The site on this bacterial acetyltransferase, annotated as histone acetyltransferase HPA2 and related acetyltransferases, posed a mixed chemical problem. Aromatic and aliphatic side chains lay among histidines and acidic groups, many of them on loops. A binder had to cover the nonpolar patches without stranding the charged groups beside them.

The target sequence: MEIRIAVEQDITVLTKYDHHISKDELLNSIRLNRVYIGEMDGKFIGWLRFNLFWDNTPFMNMLFLLDDYRGSGFGKELVNYWEEKMKKLNHEVVMTSTASDEYAQHFYVKKGYQTVGGFNFLEAPYEIIMMKKL

The starting design, a 93-residue minibinder: SPSRIVYIFVLAVTAGGEERERYINYLPPGIHEEARKLAEEFKKVETDEDIDKLVRKIMKIFGMPPKTDDEKRVFERGKKRVKKKVEERKAAQ

Predicted complex (target, then binder):
Amino acid sequence: MEIRIAVEQDITVLTKYDHHISKDELLNSIRLNRVYIGEMDGKFIGWLRFNLFWDNTPFMNMLFLLDDYRGSGFGKELVNYWEEKMKKLNHEVVMTSTASDEYAQHFYVKKGYQTVGGFNFLEAPYEIIMMKKL
Amino acid sequence: SPSRIVYIFVLAVTAGGEERERYINYLPPGIHEEARKLAEEFKKVETDEDIDKLVRKIMKIFGMPPKTDDEKRVFERGKKRVKKKVEERKAAQ
Repeated sequence: MEIRIAVEQDITVLTKYDHHISKDELLNSIRLNRVYIGEMDGKFIGWLRFNLFWDNTPFMNMLFLLDDYRGSGFGKELVNYWEEKMKKLNHEVVMTSTASDEYAQHFYVKKGYQTVGGFNFLEAPYEIIMMKKL
Repeated sequence: SPSRIVYIFVLAVTAGGEERERYINYLPPGIHEEARKLAEEFKKVETDEDIDKLVRKIMKIFGMPPKTDDEKRVFERGKKRVKKKVEERKAAQ
């Protein structure tokens, strides 16, 4: 898998798949270099999108692979790439979240993340906040 | 997490009146009309099969067909929520 930072012209492919964010906010994320694209043979296969928690701490909002590319370690590759980039930018910690009853938390524990709290947003299931020292 | 927005969408679809519009405001604007369409479909949801179809349609919007174990958990939680709202509607009639 090849990983690159998204550019503005990627808005077309990203809006086809990322319905979790408004187009305007997605474009802002791209302009701030906060979207990474995974490709296989030049084809889009997934993305990682992050923001800054409390304005300064990287928080992964989105890690997603197209259906045919799940279960092959590409999610780990995207997260590794992101963590290296954040470390090079001198971030000491990174964050993410997952629902409390989903297996995704075990993926992050294996990568060295620890639970640090959680909350219920509206009536959604309890969301676990996870943090890793780089 | 990606699954959080599925539950917010389910809240919007199963709510009525002003409560529905409040939940819709937590969704990206590009999917507001789809949420309203599915809210109208929810009024006709009666059986477990209807519930299944509705939740699958919602999850498909977000690229989350219930294939993985985690997606199946999201699916079951979504169905449980829709079923609760169907039963509340029936009890209020």

In the starting model, the binder's first two helices met the target's loop from F121 to P125. Binder P28 and F62 lay against the target's stretch from H19 to I21, while helix 5 faced target D101, E102 and Y103. Each round changed the baseline, the best binder so far. All structures and binding effects here came from computation and may be mistaken.

## Round 1: P2A

P2A left predicted binding about the same. At the start of binder helix 1, proline had touched target M62 and made a backbone hydrogen bond to target H20. Alanine kept the M62 contact without that bond, so the ring seemed dispensable. The starting design remained the baseline.

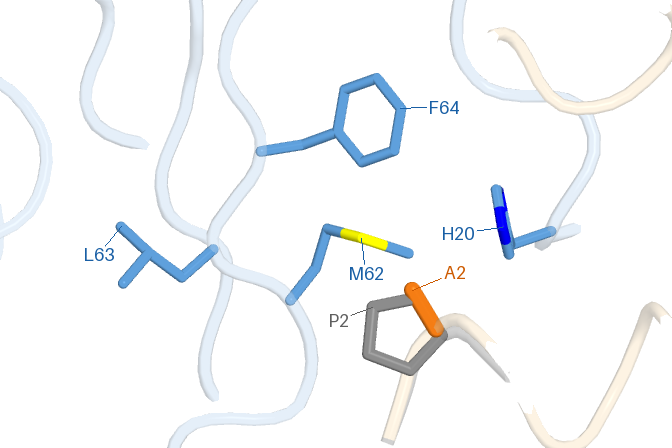
P2A near target H20, M62, L63 and F64, with the old side chain in gray, the new one in orange and target residues in blue. Here and below, any dashes link polar atoms that lie close in one sampled model; some don't hold up in repeat predictions, and the text doesn't count them.

## Round 2: I8E+P28G+R77K

The calculation strongly disfavored I8E+P28G+R77K and could not place the binder reliably. Binder I8 had rested on target F121, and P28 on target H20 and I21, while R77 had formed salt bridges with target D101 and E102. A charge beside an aromatic ring, a more flexible loop or the loss of arginine's broad charged group could each have hurt. None was carried forward.

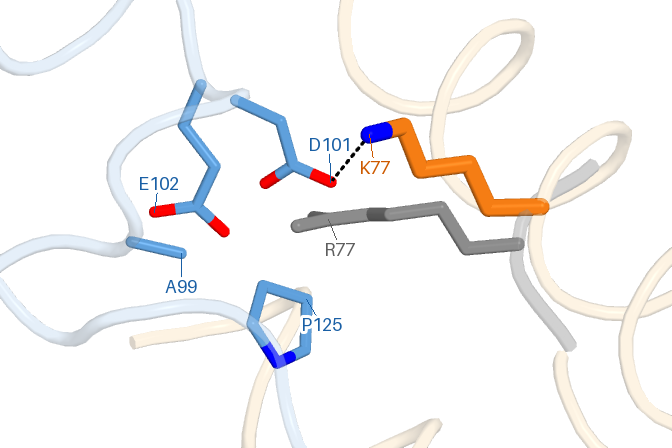
R77K with target A99, D101, E102 and P125.

## Round 3: E71Q

E71Q made little difference to predicted binding and was not kept. The glutamate in binder helix 5 had formed a salt bridge with target R70, which neutral glutamine only grazed. Binder M64 also lost contact with target F64. The ion pair apparently contributed little, as is common where water competes for both charges.

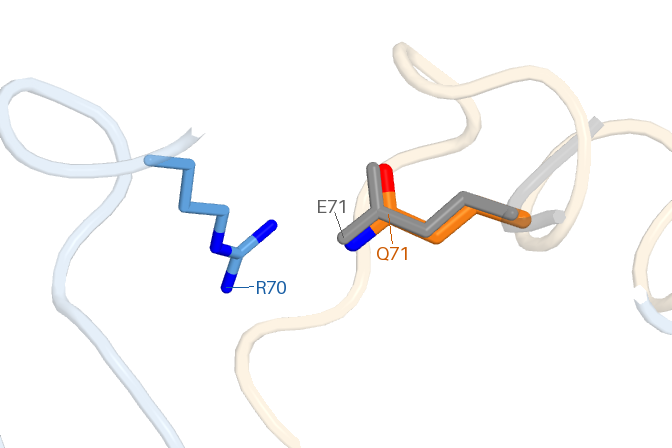
E71Q with target R70.

## Round 4: P28D

P28D was predicted to bind worse, with no dependable pose, and was dropped. Proline had stiffened a binder loop and laid its nonpolar ring against target H20 and I21. Aspartate offered neither property, and its carboxylate would probably have been costly to shield from water there.

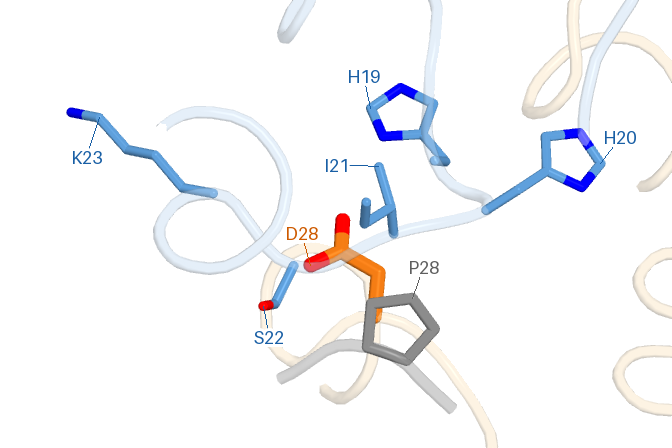
P28D beside the target stretch from H19 to K23.

## Round 5: R73I

R73I was predicted to stabilize the complex and became the baseline. Arginine in binder helix 5 had both touched and hydrogen-bonded to target Y103. Isoleucine gave up the bond but nestled against target D101, E102 and Y103, and binder T68 gained contact with target R70. Even beside acidic residues, a compact hydrocarbon seemed to fit better than a long, flexible cation, perhaps by covering their carbon portions and the tyrosine ring.

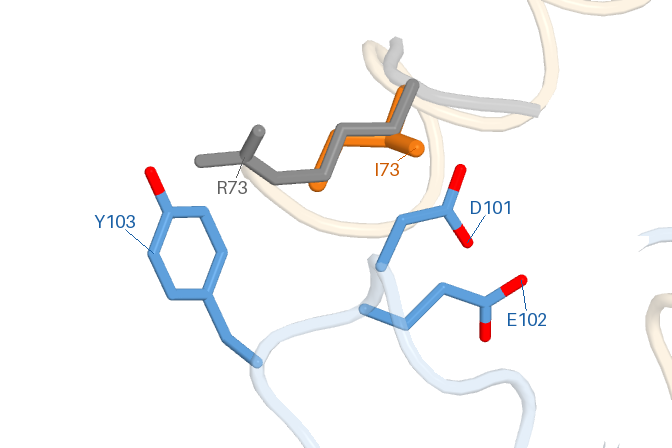
R73I with target D101, E102 and Y103.

## Round 6: Y23N+G63Q+D69M

Y23N+G63Q+D69M was predicted to bind far worse, and its placement was uncertain. Binder Y23 had covered target L122, the backbone of G63 had hydrogen-bonded to target R70, and D69 had leaned on target Y103. Asparagine offered less nonpolar surface, and glutamine may not have tolerated the loop shape that glycine allowed. The effects could not be separated, and the baseline stood.

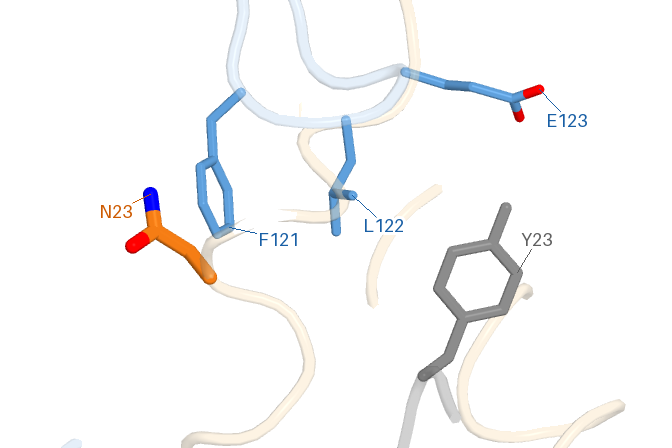
Y23N near target F121, L122 and E123, with the variant laid onto the earlier design's pose.

## Round 7: E71P

The calculation favored E71P, which was carried forward. In this baseline, binder E71 had paired with target R70 but also sat close to the like charge of target D67. Proline only brushed R70, and binder K67 and T68 lost their contacts with target D67 and R70, respectively.

Relief of repulsion may have helped, although glutamine had removed the same charge from the starting design without benefit. Proline may also have steadied the first turn of helix 5, where its missing backbone NH would cost little.

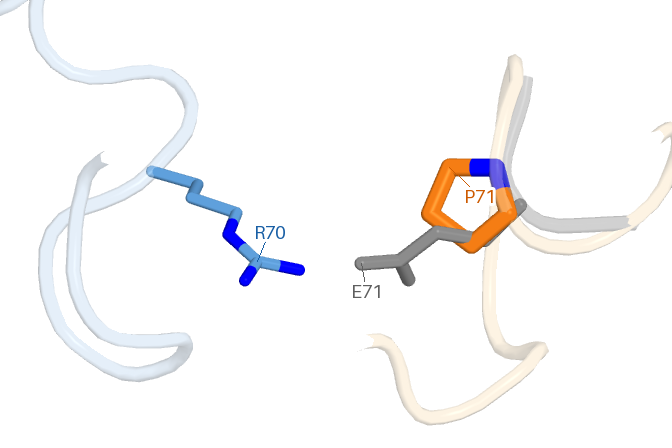
E71P with target R70.

## Round 8: Y7W

Y7W was predicted to destabilize the complex greatly and was discarded. Tyrosine in binder helix 1 had lain across target E123, A124 and P125, whereas tryptophan met only the last two. Backbone hydrogen bonds from binder P2 to target H20 and from binder G63 to target R70 disappeared, though binder P65 formed one to R70. The larger ring may have disturbed the seating of the binder well beyond its own position.

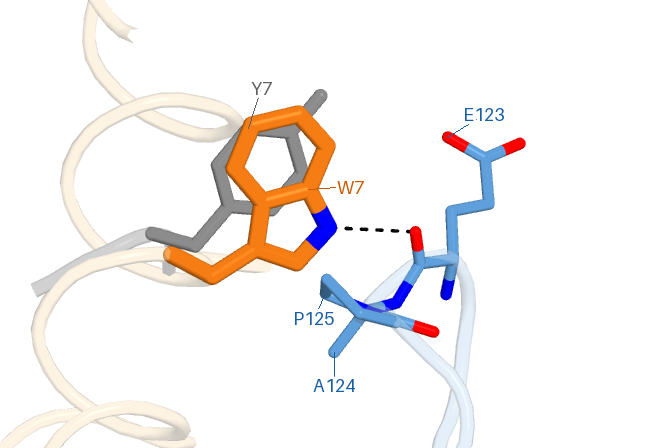
Y7W with target E123, A124 and P125.

## Round 9: P2A+I61L+R77N

P2A+I61L+R77N was predicted to bind better, and all three changes entered the baseline. Binder A2 retained the contact with target M62 and the backbone bond to target H20. Leucine at binder position 61, like isoleucine, scarcely reached target H19. In helix 5, N77 replaced arginine's salt bridges to target D101 and E102, and its contact with P125, with a hydrogen bond to D101.

Elsewhere, binder L11 gained contact with target L122 as binder Y23 lost it, and binder R81 bonded to the backbone of target E123. Position 77 changed most in chemistry, but no variant isolated its contribution.

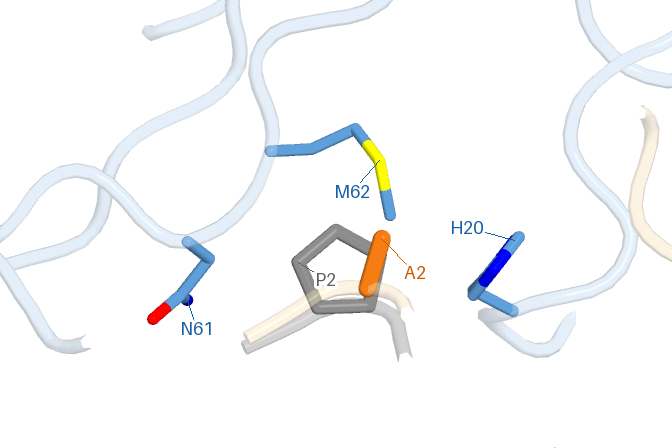
P2A with target H20, N61 and M62.

## Round 10: Y26I

Predicted binding weakened with Y26I, so tyrosine stayed. Its ring, in binder helix 2, had spanned target F121 and L122, while isoleucine reached only F121. Binder Y23 regained contact with L122, evidently without making up the loss. This patch seemed to need a side chain with breadth as well as nonpolar character.

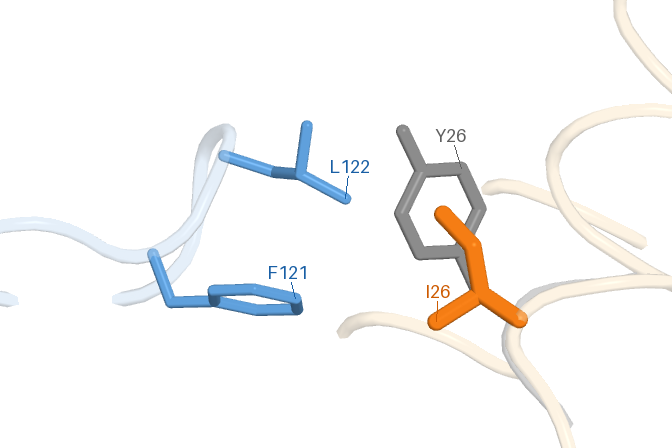
Y26I with target F121 and L122.

## Round 11: S3L+P28R+I31V

S3L+P28R+I31V was heavily disfavored by the calculation, yielded no trustworthy pose and was set aside. Leucine could not reproduce the hydrogen bond from binder S3 to target E102. Arginine replaced the proline ring lying on target H20 and I21, and valine shortened the side chain touching target H19. The result agreed with the earlier losses on replacing P28, without singling out that position.

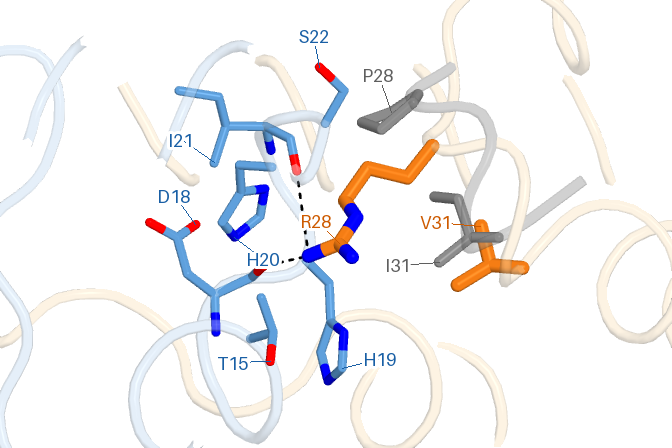
P28R+I31V with target T15, D18, H19, H20, I21 and S22.

## Round 12: F62W

With F62W, the binder was predicted to bind much worse and could not be positioned with confidence. Phenylalanine in binder helix 4 had sat against target H19 and H20, a natural pairing of flat rings. Tryptophan was aromatic too, but its fused rings may have been too bulky for the space. F62 was retained.

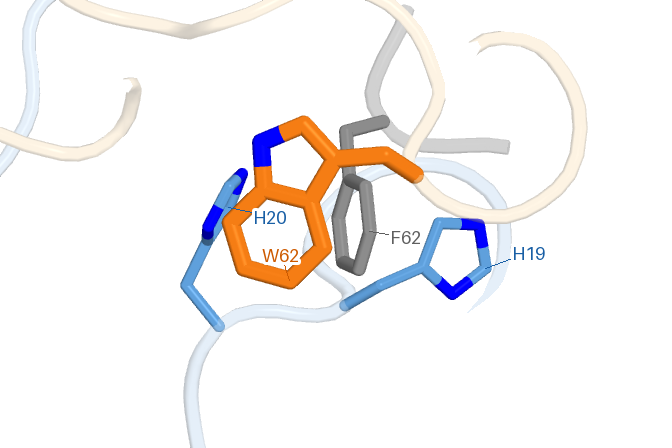
F62W with target H19 and H20.

## Round 13: S1K+Y23L+F62I

S1K+Y23L+F62I was predicted to destabilize the complex severely, leaving the pose unresolved and the baseline unchanged. Binder S1 had made backbone hydrogen bonds to target S97 and E127, added a side-chain bond to E127 and touched T98. Lysine may have been too long for that niche, and isoleucine at position 62 lacked a flat face for the target histidines. Binder Y23 had by then only skimmed target L122, but the blame could not be apportioned.

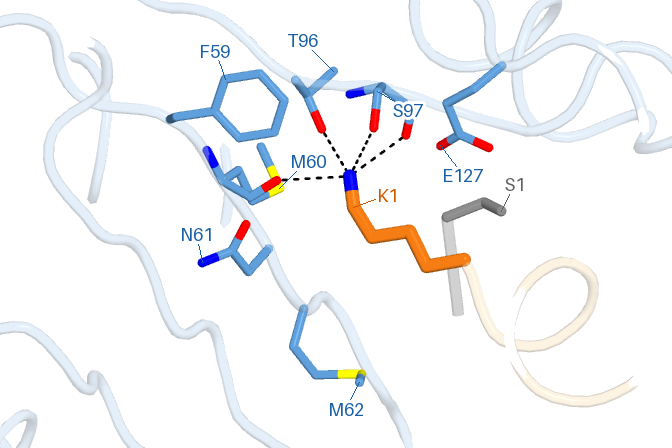
S1K with target F59, M60, N61, M62, T96, S97 and E127.

## Round 14: G30E+L61I+R81M

The calculation rated G30E+L61I+R81M about level with the baseline, and it was not adopted. Where binder G30 had made no lasting contact, glutamate touched target S22 and hydrogen-bonded to the backbone of target K23. Binder M81 lost arginine's bond to the backbone of target E123, and position 61 stayed marginal to target H19. The gains and losses may have canceled, or each may have been small.

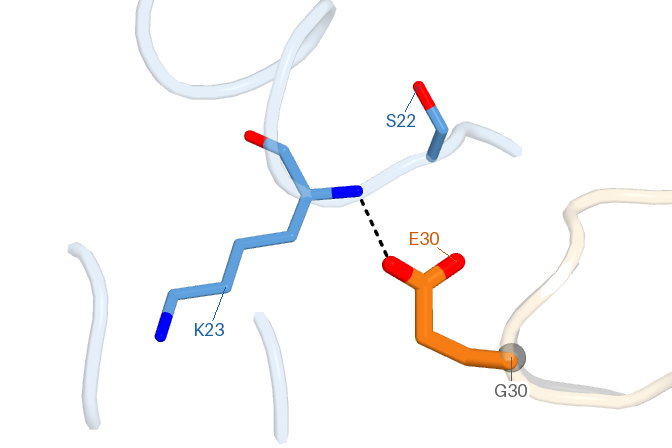
G30E with target S22 and K23.

## Round 15: D69E

D69E was predicted to bind far worse and was rejected. Aspartate at the start of binder helix 5 had rested against target Y103. In a shifted pose, the longer glutamate bonded to the backbone of target Y103 and A104 but approached the like charge of target E102, much as binder D70 had done before.

At the other end of the binder sequence, S1 lost its side-chain bond to target E127 and A2 its bond to target H20, although new backbone bonds formed nearby. One extra methylene seemed to have pulled the interface into a poorer arrangement.

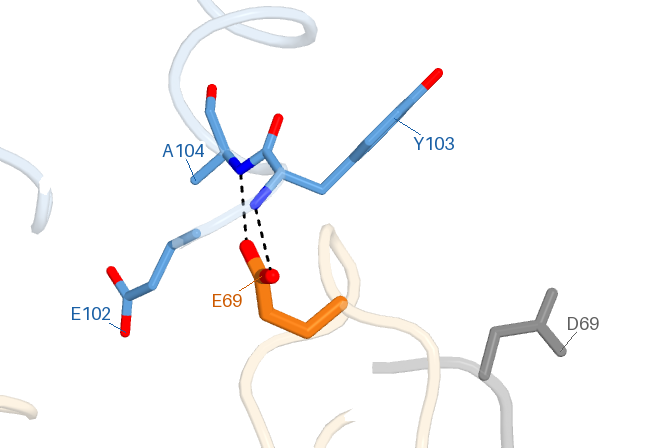
D69E with target E102, Y103 and A104, with the old binder laid onto the new pose.

## Round 16: I31V

Predicted binding was essentially unchanged by I31V, and isoleucine stayed. The shorter valine in this binder loop nearly lost touch with target H19. Binder L61 and F62 gained backbone hydrogen bonds to target H19 and H20, respectively, while binder A2 lost its own to H20. This tolerance suggested that I31V alone had not caused the loss in round 11.

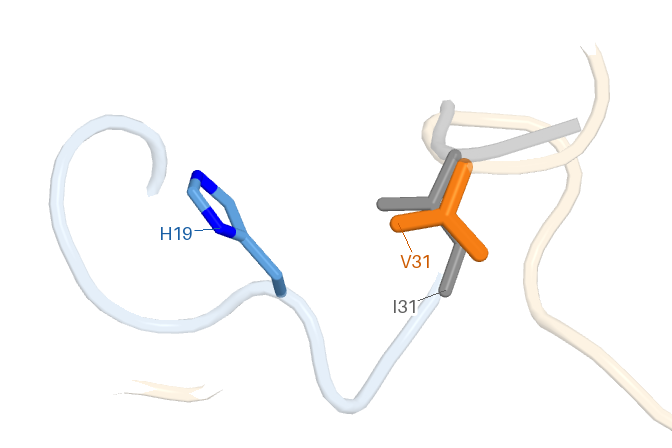
I31V with target H19.

## Round 17: A2M+Y7F+Y26D

The calculation strongly disfavored A2M+Y7F+Y26D and found no convincing pose, so the baseline held. Methionine added bulk where binder A2 had met target H20 and M62, and phenylalanine removed the hydroxyl from the ring lying on target A124 and P125. Aspartate put a charge where binder Y26 had covered target F121 and L122. That last change was a plausible cause given round 10, but was never tested alone.

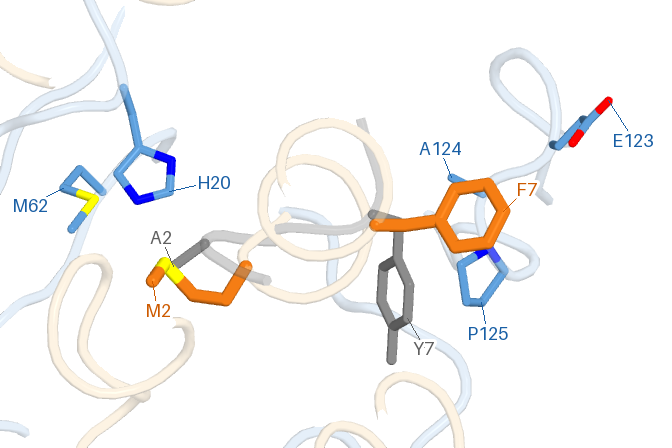
Y7F+A2M with target H20, M62, E123, A124 and P125.

## What the target asked of a binder

The best design came from round 9 and carried P2A+I61L+E71P+R73I+R77N. It was predicted to bind far better than the starting design, with a confidently modelled interface.

Its sequence: SASRIVYIFVLAVTAGGEERERYINYLPPGIHEEARKLAEEFKKVETDEDIDKLVRKIMKLFGMPPKTDDPKIVFENGKKRVKKKVEERKAAQ

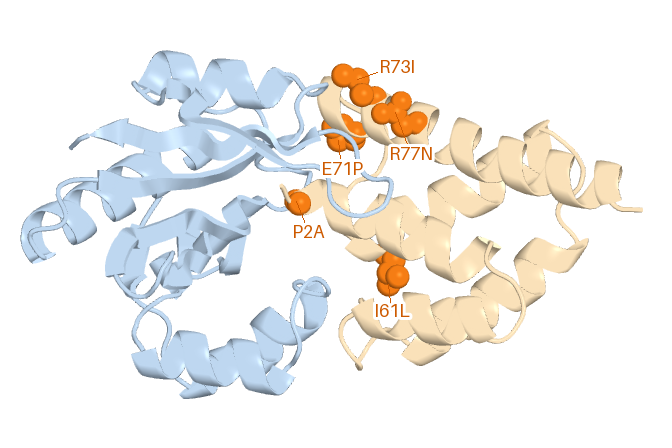
The final complex, with the target in pale blue, the binder in pale orange and side chains that differ from the start as orange spheres.

The predictions favored nonpolar cover for the target loop from F121 to P125, supplied by binder Y7, I8, L11 and Y26, with tyrosine preferred at positions 7 and 26. Against the target stretch from H19 to I21, they favored rigid proline at binder position 28 and phenylalanine at 62. The favored models also kept small residues at the binder's N-terminus, hydrogen-bonded to target S97, E127, H20 and E102.

Facing target D101 to Y103, the calculation preferred short aspartate at binder position 69 and compact isoleucine at 73, and it accepted neutral asparagine at 77 alongside other changes. Proline was favored at 71, near target R70, so the best design did without several of the original salt bridges. The changes to avoid, by these predictions, were enlarging position 7 or 62 to tryptophan, giving up the ring at 26, putting charge at 28 and lengthening the acid at 69.